The surface this binder covers is an exposed β-strand and the helical face beside it, on an HTH asnC-type domain-containing protein. The binder is a 71-residue miniprotein. All structures and outcomes here are computed, and no affinity has been measured.

Target sequence: MSKKALKKSLDNVDQRILSLLQENGALSNAELGDSLSMSVTPCWRRRKKLEEEGVIIGYQANLDRKQLGYDVLAFVQVRFGQHTAEDPDLFDKKMLDLPQILLCHKVTGEADYILMVVAEDLEAYGKFVEDVLRKQPGIISIQSSLSLREVKHIYKIPI

Starting binder sequence: HEEDKEVREVEIVYGGISFRIRLVLGDDGSASITVRFRDDDDDSNDEDYREGWKQVVPTIRAFKAEIKRRQ

Computed backbone of the complex, before any changes:
């Protein structure tokens, strides 16, 4: 089913459920029902359908990295050389395995990848680059943009 | 545009590795710190990176302090 057809199958109530859950994923079905002027059972059924169809892909807590000791947040642009003999899936797989890498996107433009990386401090960040990124064959350039202030760090999809 | 940005750049070269630490300050109070290193030389190695990074860290800290002083 195309994305247009899936979006067309979502009614107003489903869209409101999604909006409420993006604000607070810990809402109970009773709390959702109260906000939607619905009883629990139809609210539960709609939520479960959205989960089963994969519109809701999961739930997780939002954590404060600084309280967990991660003082450095960096956005890293990685560029590979023109030699293309290496298996590109190996880099992707390595990035997936590392918990310090919060996001990894293959992008268009002069950089090949953009990563979002946390580290305890600048010394730890330098060691991450040395032990992880510099060990990847083919990388010729790494540019780190250090986050100075997180203006918006919780991402929500407009509905 | 008429608004100017102040740019400060420090280059640290160690063996075959160069680091460019760039501070950009806008008239609107915006700021950025970027560090780019290039490994363009086949002679570069992990020791050169490690030693170079030790010199990069205090530069980053000085740039952060400069941003804070202007706030």
């Amino acid at each position: 089913m195309s994305k247009k057809a899936l979006k067309k199958s979502l009614d107003n109530v489903d869209q409101r459920i999604l909006s409420l859950l993006q604000e607070n994923g810990a809402l109970s079905n009773a709390e959702l029902g109260d906000s939607l002027s619905m009883s629990v059972t139809p609210c539960w059924r709609r939520r479960k359908k959205l989960e089963e169809e994969g519109v809701i892909i999961g739930y997780q807590a939002n954590l404060d990295r600084k309280q967990l000791g991660y003082d450095v947040l960096a956005f890293v642009q990685v560029r590979f050389g023109q030699h293309t003999a290496e298996d590109p899936d190996l880099f992707d797989k390595k990035m997936l395995d590392l918990p310090q890498i919060l996001l990894c996107h293959k992008v268009t433009g002069e950089a090949d990848y953009i990563l979002m990386v946390v580290a305890e401090d600048l010394e730890a960040y330098g060691k991450f680059v040395e032990d992880v990124l510099r060990k990847q064959p083919g990388i010729i350039s790494i540019q780190s943009s250090l986050s100075l202030r997180e203006v918006k760090h919780i991402y929500k999809i407009p509905i | 545009h008429e608004e100017d940005k102040e740019v400060r750049e420090v280059e640290i070269v160690y063996g075959g590795i160069s680091f460019r630490i760039r501070l950009v300050l806008g008239d609107d109070g915006s700021a950025s710190i970027t560090v780019r290193f290039r490994d363009d030389d086949d002679d570069s190695n992990d020791e050169d990176y490690r030693e170079g990074w030790k010199q990069v860290v205090p530069t980053i800290r000085a740039f952060k302090a400069e941003i804070k002083r202007r706030q």

The binder's third strand runs along the target's strand, with I33, V35 and F37 making backbone hydrogen bonds to target L146, S144 and I142. The binder's helix lies across the neighbouring face, where W53, V57 and I60 gather around target L122, and D46 and R50 meet a charged patch formed by target E130, R134 and K135. Each variant is built on the working design, the best so far, and compared with it. Edits always refer to the binder.

Assuming the binder acquires V35F and Y49H, the complex is predicted to be less stable. V35 pairs with target S144, while Y49 hydrogen-bonds to the backbone of target G126 and rests against V129, E130 and R134. The variant cannot be placed reliably on the target, so there are no new contacts to read. Either the bulkier strand residue or the smaller helix ring could be responsible, and both are dropped.

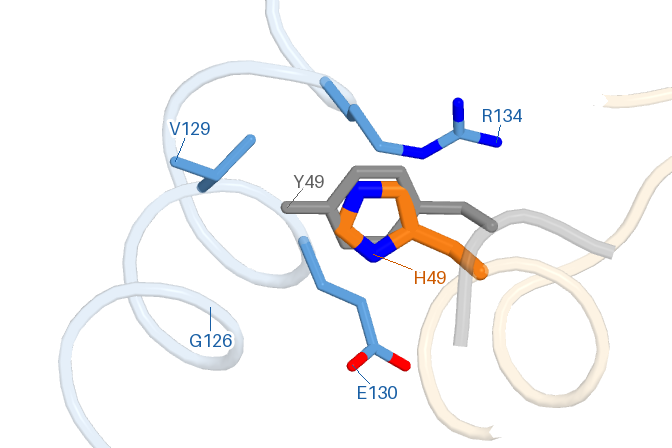
Y49H near target G126, V129, E130 and R134, with the old side chain in gray, the new one in orange and target residues in blue. Dashes in these pictures mark polar contacts in a single prediction; only those that persist from model to model count as bonds in the text.

D46G, early in the helix, is expected to weaken binding. The aspartate forms salt bridges with target R134 and K135, although it sits close to the like-charged E130. Glycine only grazes E130 and R134. The bridges seem to be worth more than the repulsion costs, and glycine may also loosen the helix. D46 stays.

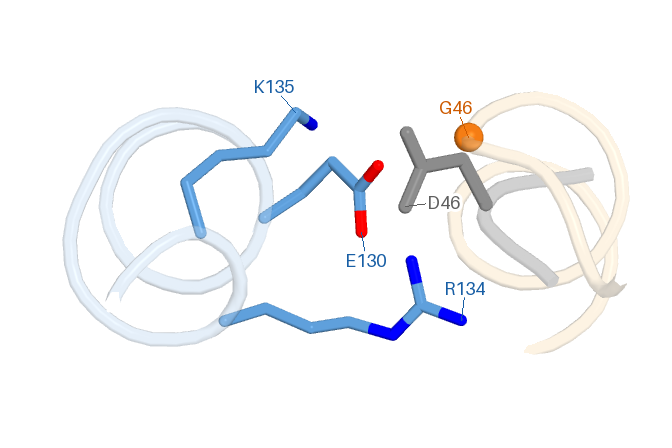
D46G beside target E130, R134 and K135.

Given F37Y, the model expects improved binding. Like the phenylalanine, the tyrosine lies against target R134 and I142 and keeps the backbone pairing with I142, but it adds a hydrogen bond to R134. Elsewhere, binder Y49 settles against G126 and binder D39 loses its salt bridge to R134. A ring with a polar tip plausibly suits a site that is part hydrocarbon and part charge. F37Y enters the working design.

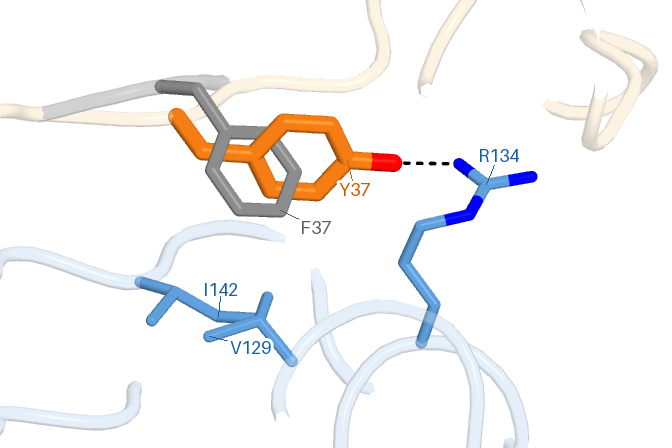
F37Y with target V129, R134 and I142.

Think of S44V with Y49F as a large downgrade to predicted binding. Loop position 44 only brushes target R134 with either side chain. F49 keeps the ring contacts but has no hydroxyl for the backbone of target G126. Binder Y37, N45 and D46 also lose their polar links to R134, though D39 regains its bridge and Y37 reaches V129. The missing hydroxyl is a reasonable suspect, but the valine cannot be cleared. Neither edit is kept.

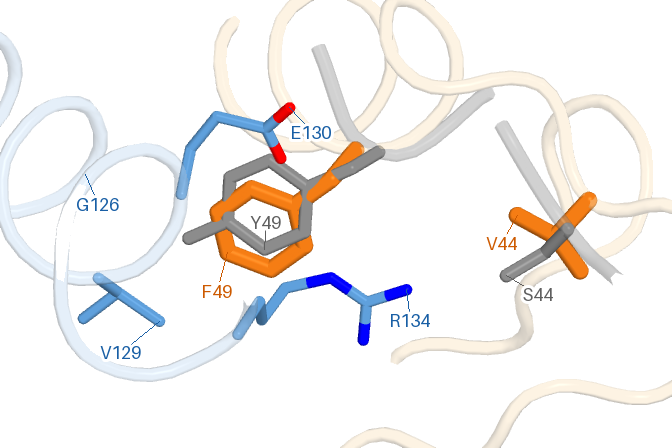
Y49F and S44V near target G126, V129, E130 and R134.

Between the working design and a V35I variant, neither is predicted to be the clearly better binder. Isoleucine preserves the backbone bond to target S144 and adds side-chain contact with S144 and L146. Both residues are β-branched and comfortable in a strand, and the extra contact apparently buys little. Valine remains.

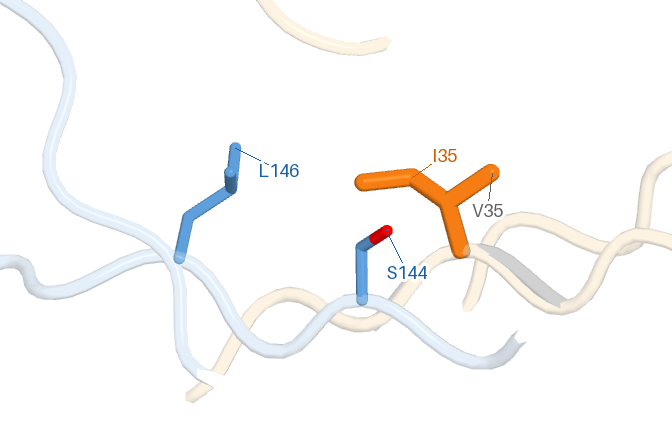
V35I against target S144 and L146.

Introducing Y49Q and V57W sharply lowers the predicted affinity. Glutamine removes the ring that spans target G126, V129, E130 and R134, and tryptophan puts a very large side chain where valine meets target L122. No trustworthy arrangement of the complex emerges. Lost ring contact and crowding are both plausible causes, and the pair is discarded.

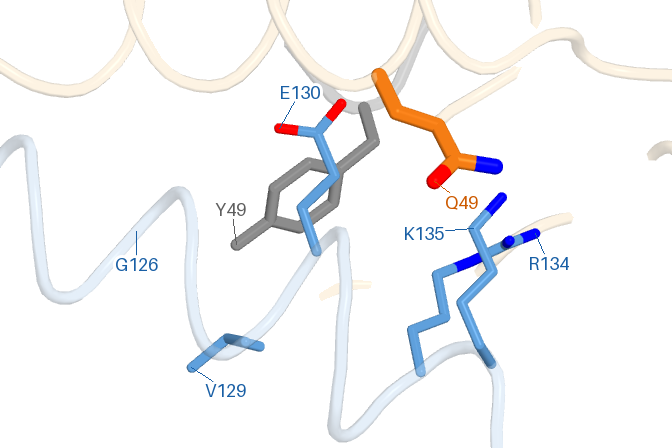
Y49Q near target G126, V129, E130, R134 and K135.

With Y37M and D46W, the modelled complex is much less stable. Methionine still touches target R134 and I142 and keeps the strand pairing, but loses the hydrogen bond to R134. Tryptophan gives up the salt bridges to R134 and K135 and merely skims E130. Binder N45 also lets go of R134, while D39 bridges to it again. This fits the earlier results at both positions, though the loss cannot be divided between them. Y37 and D46 stay.

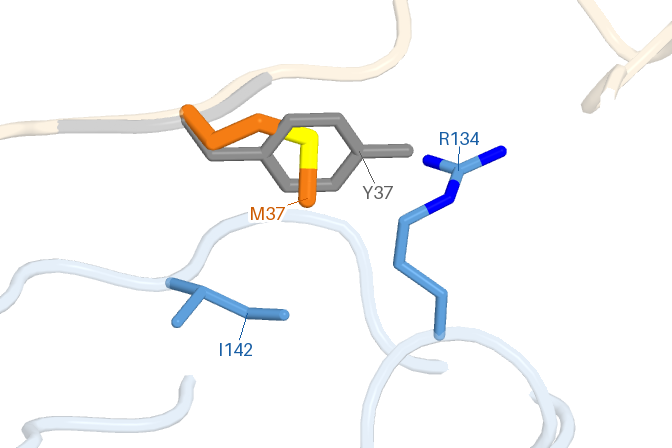
Y37M against target R134 and I142.

I67T, near the end of the helix, is expected to weaken binding. Isoleucine rests on target L148, whereas the smaller, more polar threonine makes no lasting contact. Other contacts shift too: binder I33 reaches L146 and L148, T34 moves from S145 to Q143, and Y49 and R50 ease away from G126 and E130. The hydrophobic contact at this edge probably helps seat the helix, and I67 is retained.

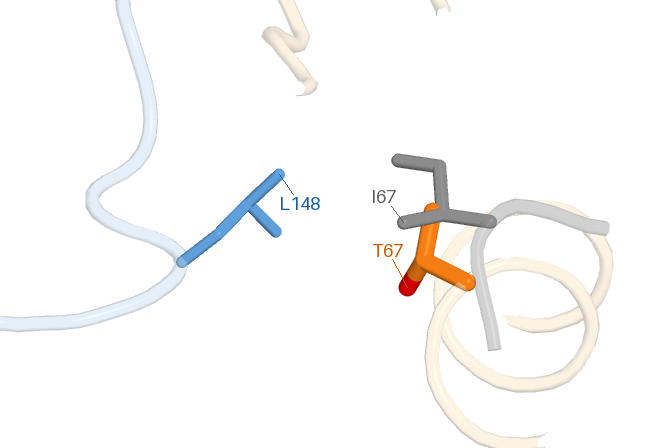
I67T beside target L148.

Given R36L and R61K, the model expects better binding. Leucine lies against target Q143, as the arginine did. On the helix, R61 has a salt bridge to target E123, and K61 instead leans on L122. These contacts do not readily explain the gain, and neither edit can take the credit alone. Both join the working design.

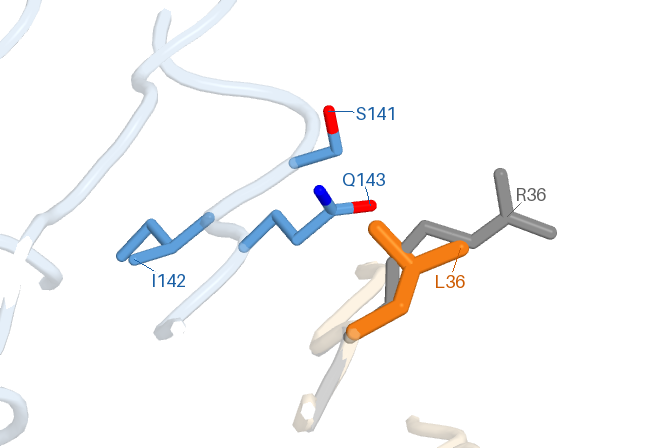
R36L beside target S141, I142 and Q143.

I60V is best thought of as neutral for predicted binding. The shorter side chain still reaches target L122 and L146, so this hydrophobic spot between the target's helix and strand appears to tolerate losing a carbon. The working design keeps I60.

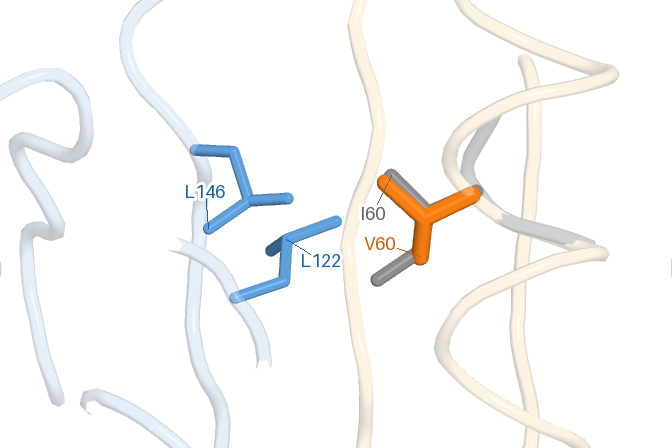
I60V with target L122 and L146.

When V35I is tried on this newer working design, the prediction favors neither version. Isoleucine again adds contact with target S144 and L146 without disturbing the backbone bond, while binder K61 slips off L122. The edit is not adopted.

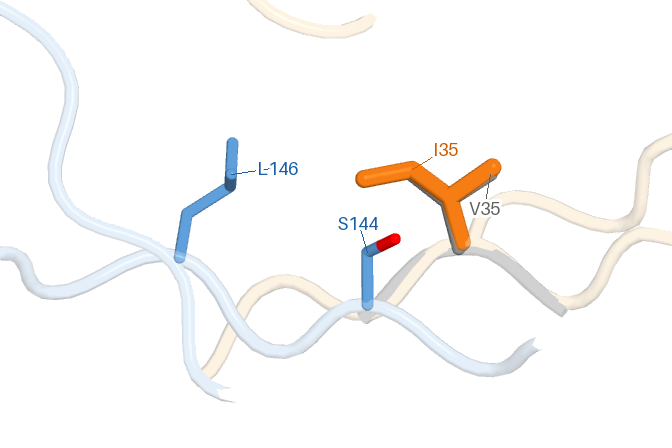
V35I alongside target S144 and L146.

Introducing K54A leaves the predicted affinity about where it was. Neither side chain engages the target consistently from this helix position, which probably explains the indifference. K54 stays.

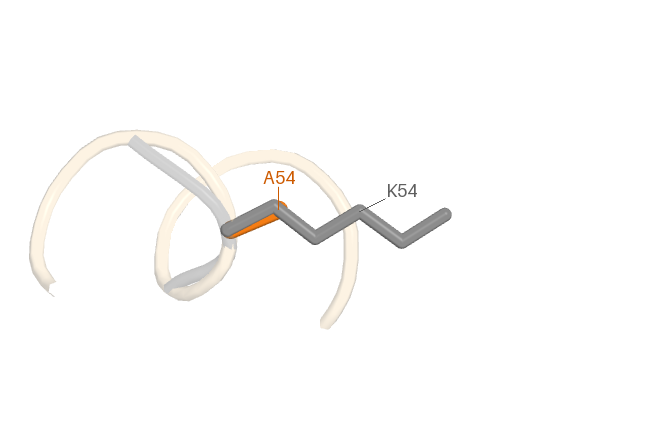
K54A, with no target residue close enough to be drawn.

If the binder acquires R50Y, the complex is predicted to be less stable. Arginine lies against target E130 and forms a salt bridge with it. Tyrosine spreads over E123, G126, K127 and E130, with a backbone hydrogen bond to E130, but cannot pair charges. Amid other shifts, binder Y49 loses its hydrogen bond to G126 and N45 its bond to R134. The broader footprint seems a poor trade for these polar contacts, so R50 is kept.

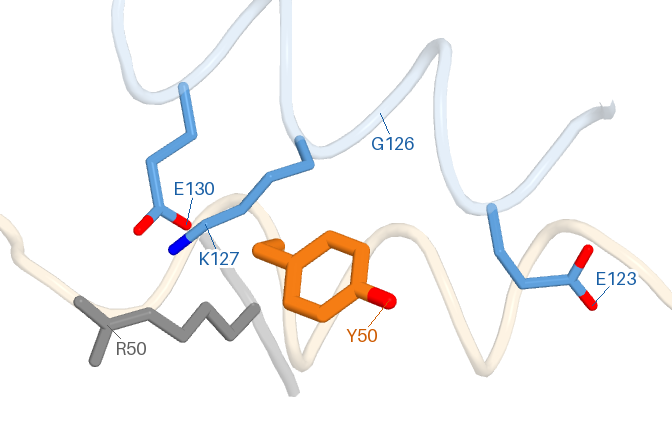
R50Y among target E123, G126, K127 and E130.

V35I with K64L is expected to leave binding essentially as it is. I35 makes its usual added contacts with target S144 and L146. On the helix, K64 lies against target L148, but leucine hardly reaches it, and binder K61 picks up a salt bridge to E123. Neither edit is carried forward.

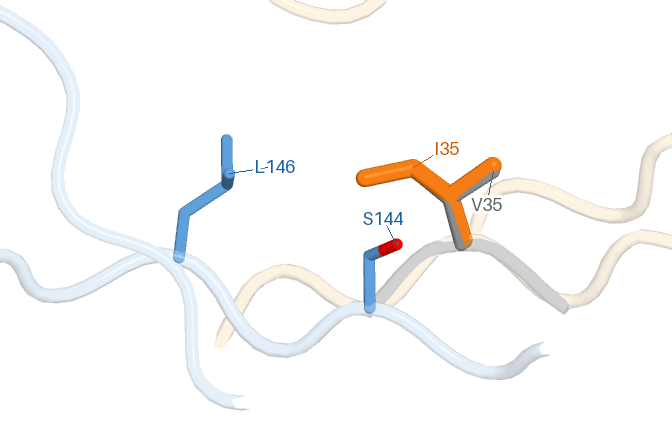
V35I, from the variant that also has K64L, with target S144 and L146.

Given D42S, the model expects binding to be unaltered. This loop position has no persistent contact with the target as either residue, so its charge appears to matter little to the interface. D42 remains.

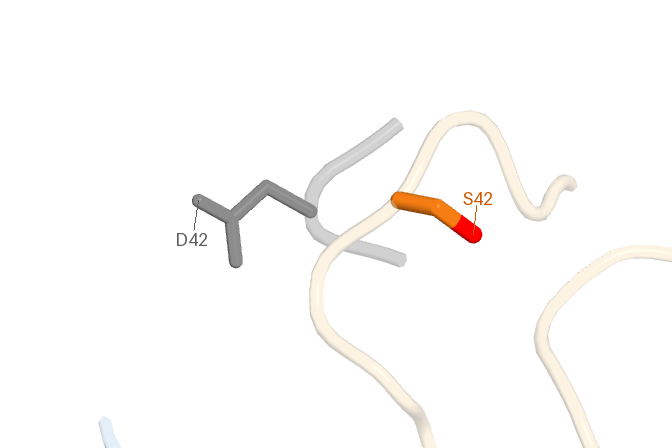
D42S, with the old binder laid onto the new pose and no target residue near enough to be drawn.

Taken alone, K64L amounts to a neutral edit for predicted binding. Contact with target L148 fades again, and binder K61 again bridges to E123. The two effects may cancel, or both may be minor. A more hydrophobic residue brings no evident benefit here, and K64 stays.

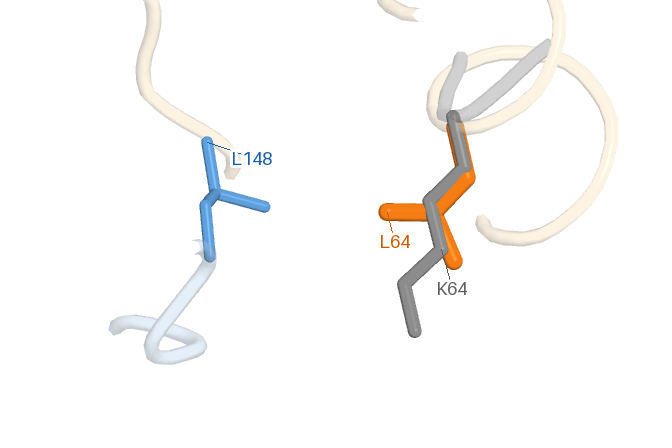
K64L beside target L148.

Of the working design and an N45P variant, the better predicted binder is the variant. Position 45 is in the loop just before the helix, and its backbone hydrogen bond to target R134 survives, since proline still offers a carbonyl. Binder R38 also comes to rest against target S141. Proline may stiffen the loop and help start the helix, holding that carbonyl and D46 toward R134, although the contacts alone do not show this. N45P enters the working design.

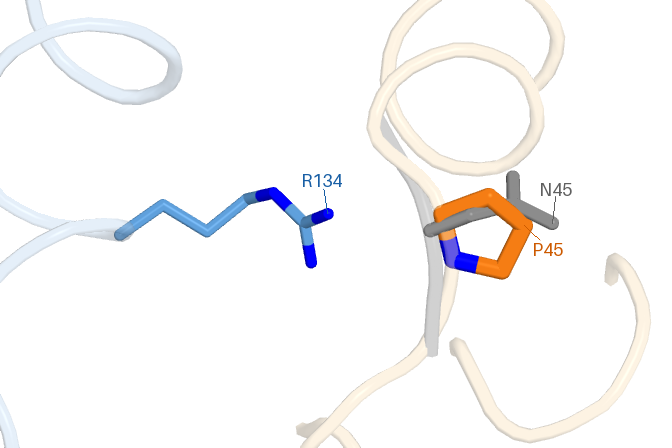
N45P next to target R134.

Introducing V35I and G52A keeps the predicted affinity roughly level. I35 touches target S144 and L146 as before, and helix position 52 stays off the interface as glycine or alanine. Binder P45 loses its bond to R134, and binder R38 approaches the like-charged target R79, without an evident net cost. Both edits are set aside.

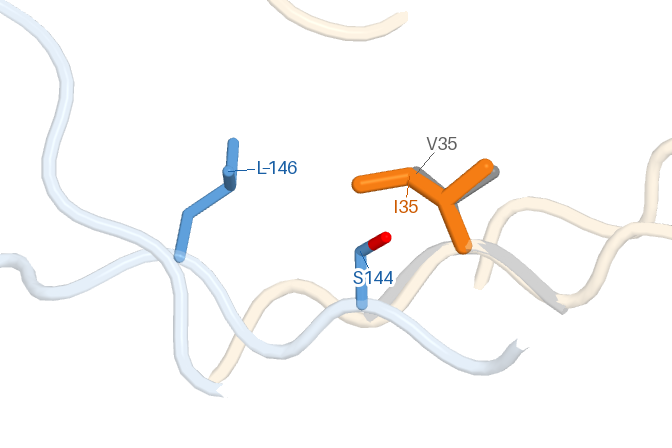
V35I, from the variant that also has G52A, with target S144 and L146.

With V35I alone on the proline-containing design, the modelled complex is about as stable as before. The backbone bond to target S144 holds, and the added contact with S144 and L146 once more makes no clear difference. V35 stays.

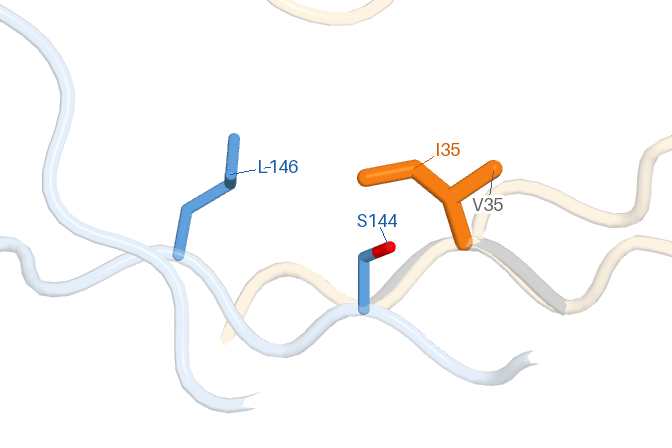
V35I next to target S144 and L146.

The best design overall therefore carries R36L, F37Y, N45P and R61K. It is predicted to bind far better than the starting design, and its interface is modelled with confidence.

Final binder sequence: HEEDKEVREVEIVYGGISFRIRLVLGDDGSASITVLYRDDDDDSPDEDYREGWKQVVPTIKAFKAEIKRRQ

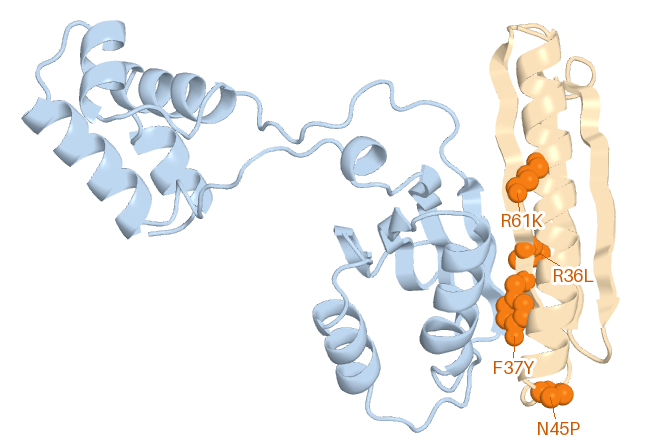
The whole final complex, with the target in pale blue, the binder in pale orange and side chains that differ from the start as orange spheres.

The predictions favor a binder that pairs its backbone with target I142, S144 and L146 through positions 33, 35 and 37, with either valine or isoleucine at 35. They also favor surrounding target R134 with polar partners. In the final model these are the tyrosine at 37, the aspartates at 39 and 46, and the backbone at 44 and 45, where proline is preferred to asparagine. Across from target E130, arginine at 50 does better than tyrosine. Tyrosine looks the safest choice at 49, although every replacement there came with a second edit.

The rest of the helix supplies the hydrophobic contact: W53 against target Y125 and G126, V57 on L122, isoleucine or valine at 60 between L122 and L146, and isoleucine at 67 on L148. Leucine at 36 and lysine at 61 are favored as a pair, while positions 42, 52, 54 and 64 tolerate the substitutions tried. The predictions argue against removing the charge at 46 or 50, putting a small polar residue at 67, or assuming that a side chain which touches more of the target will improve binding.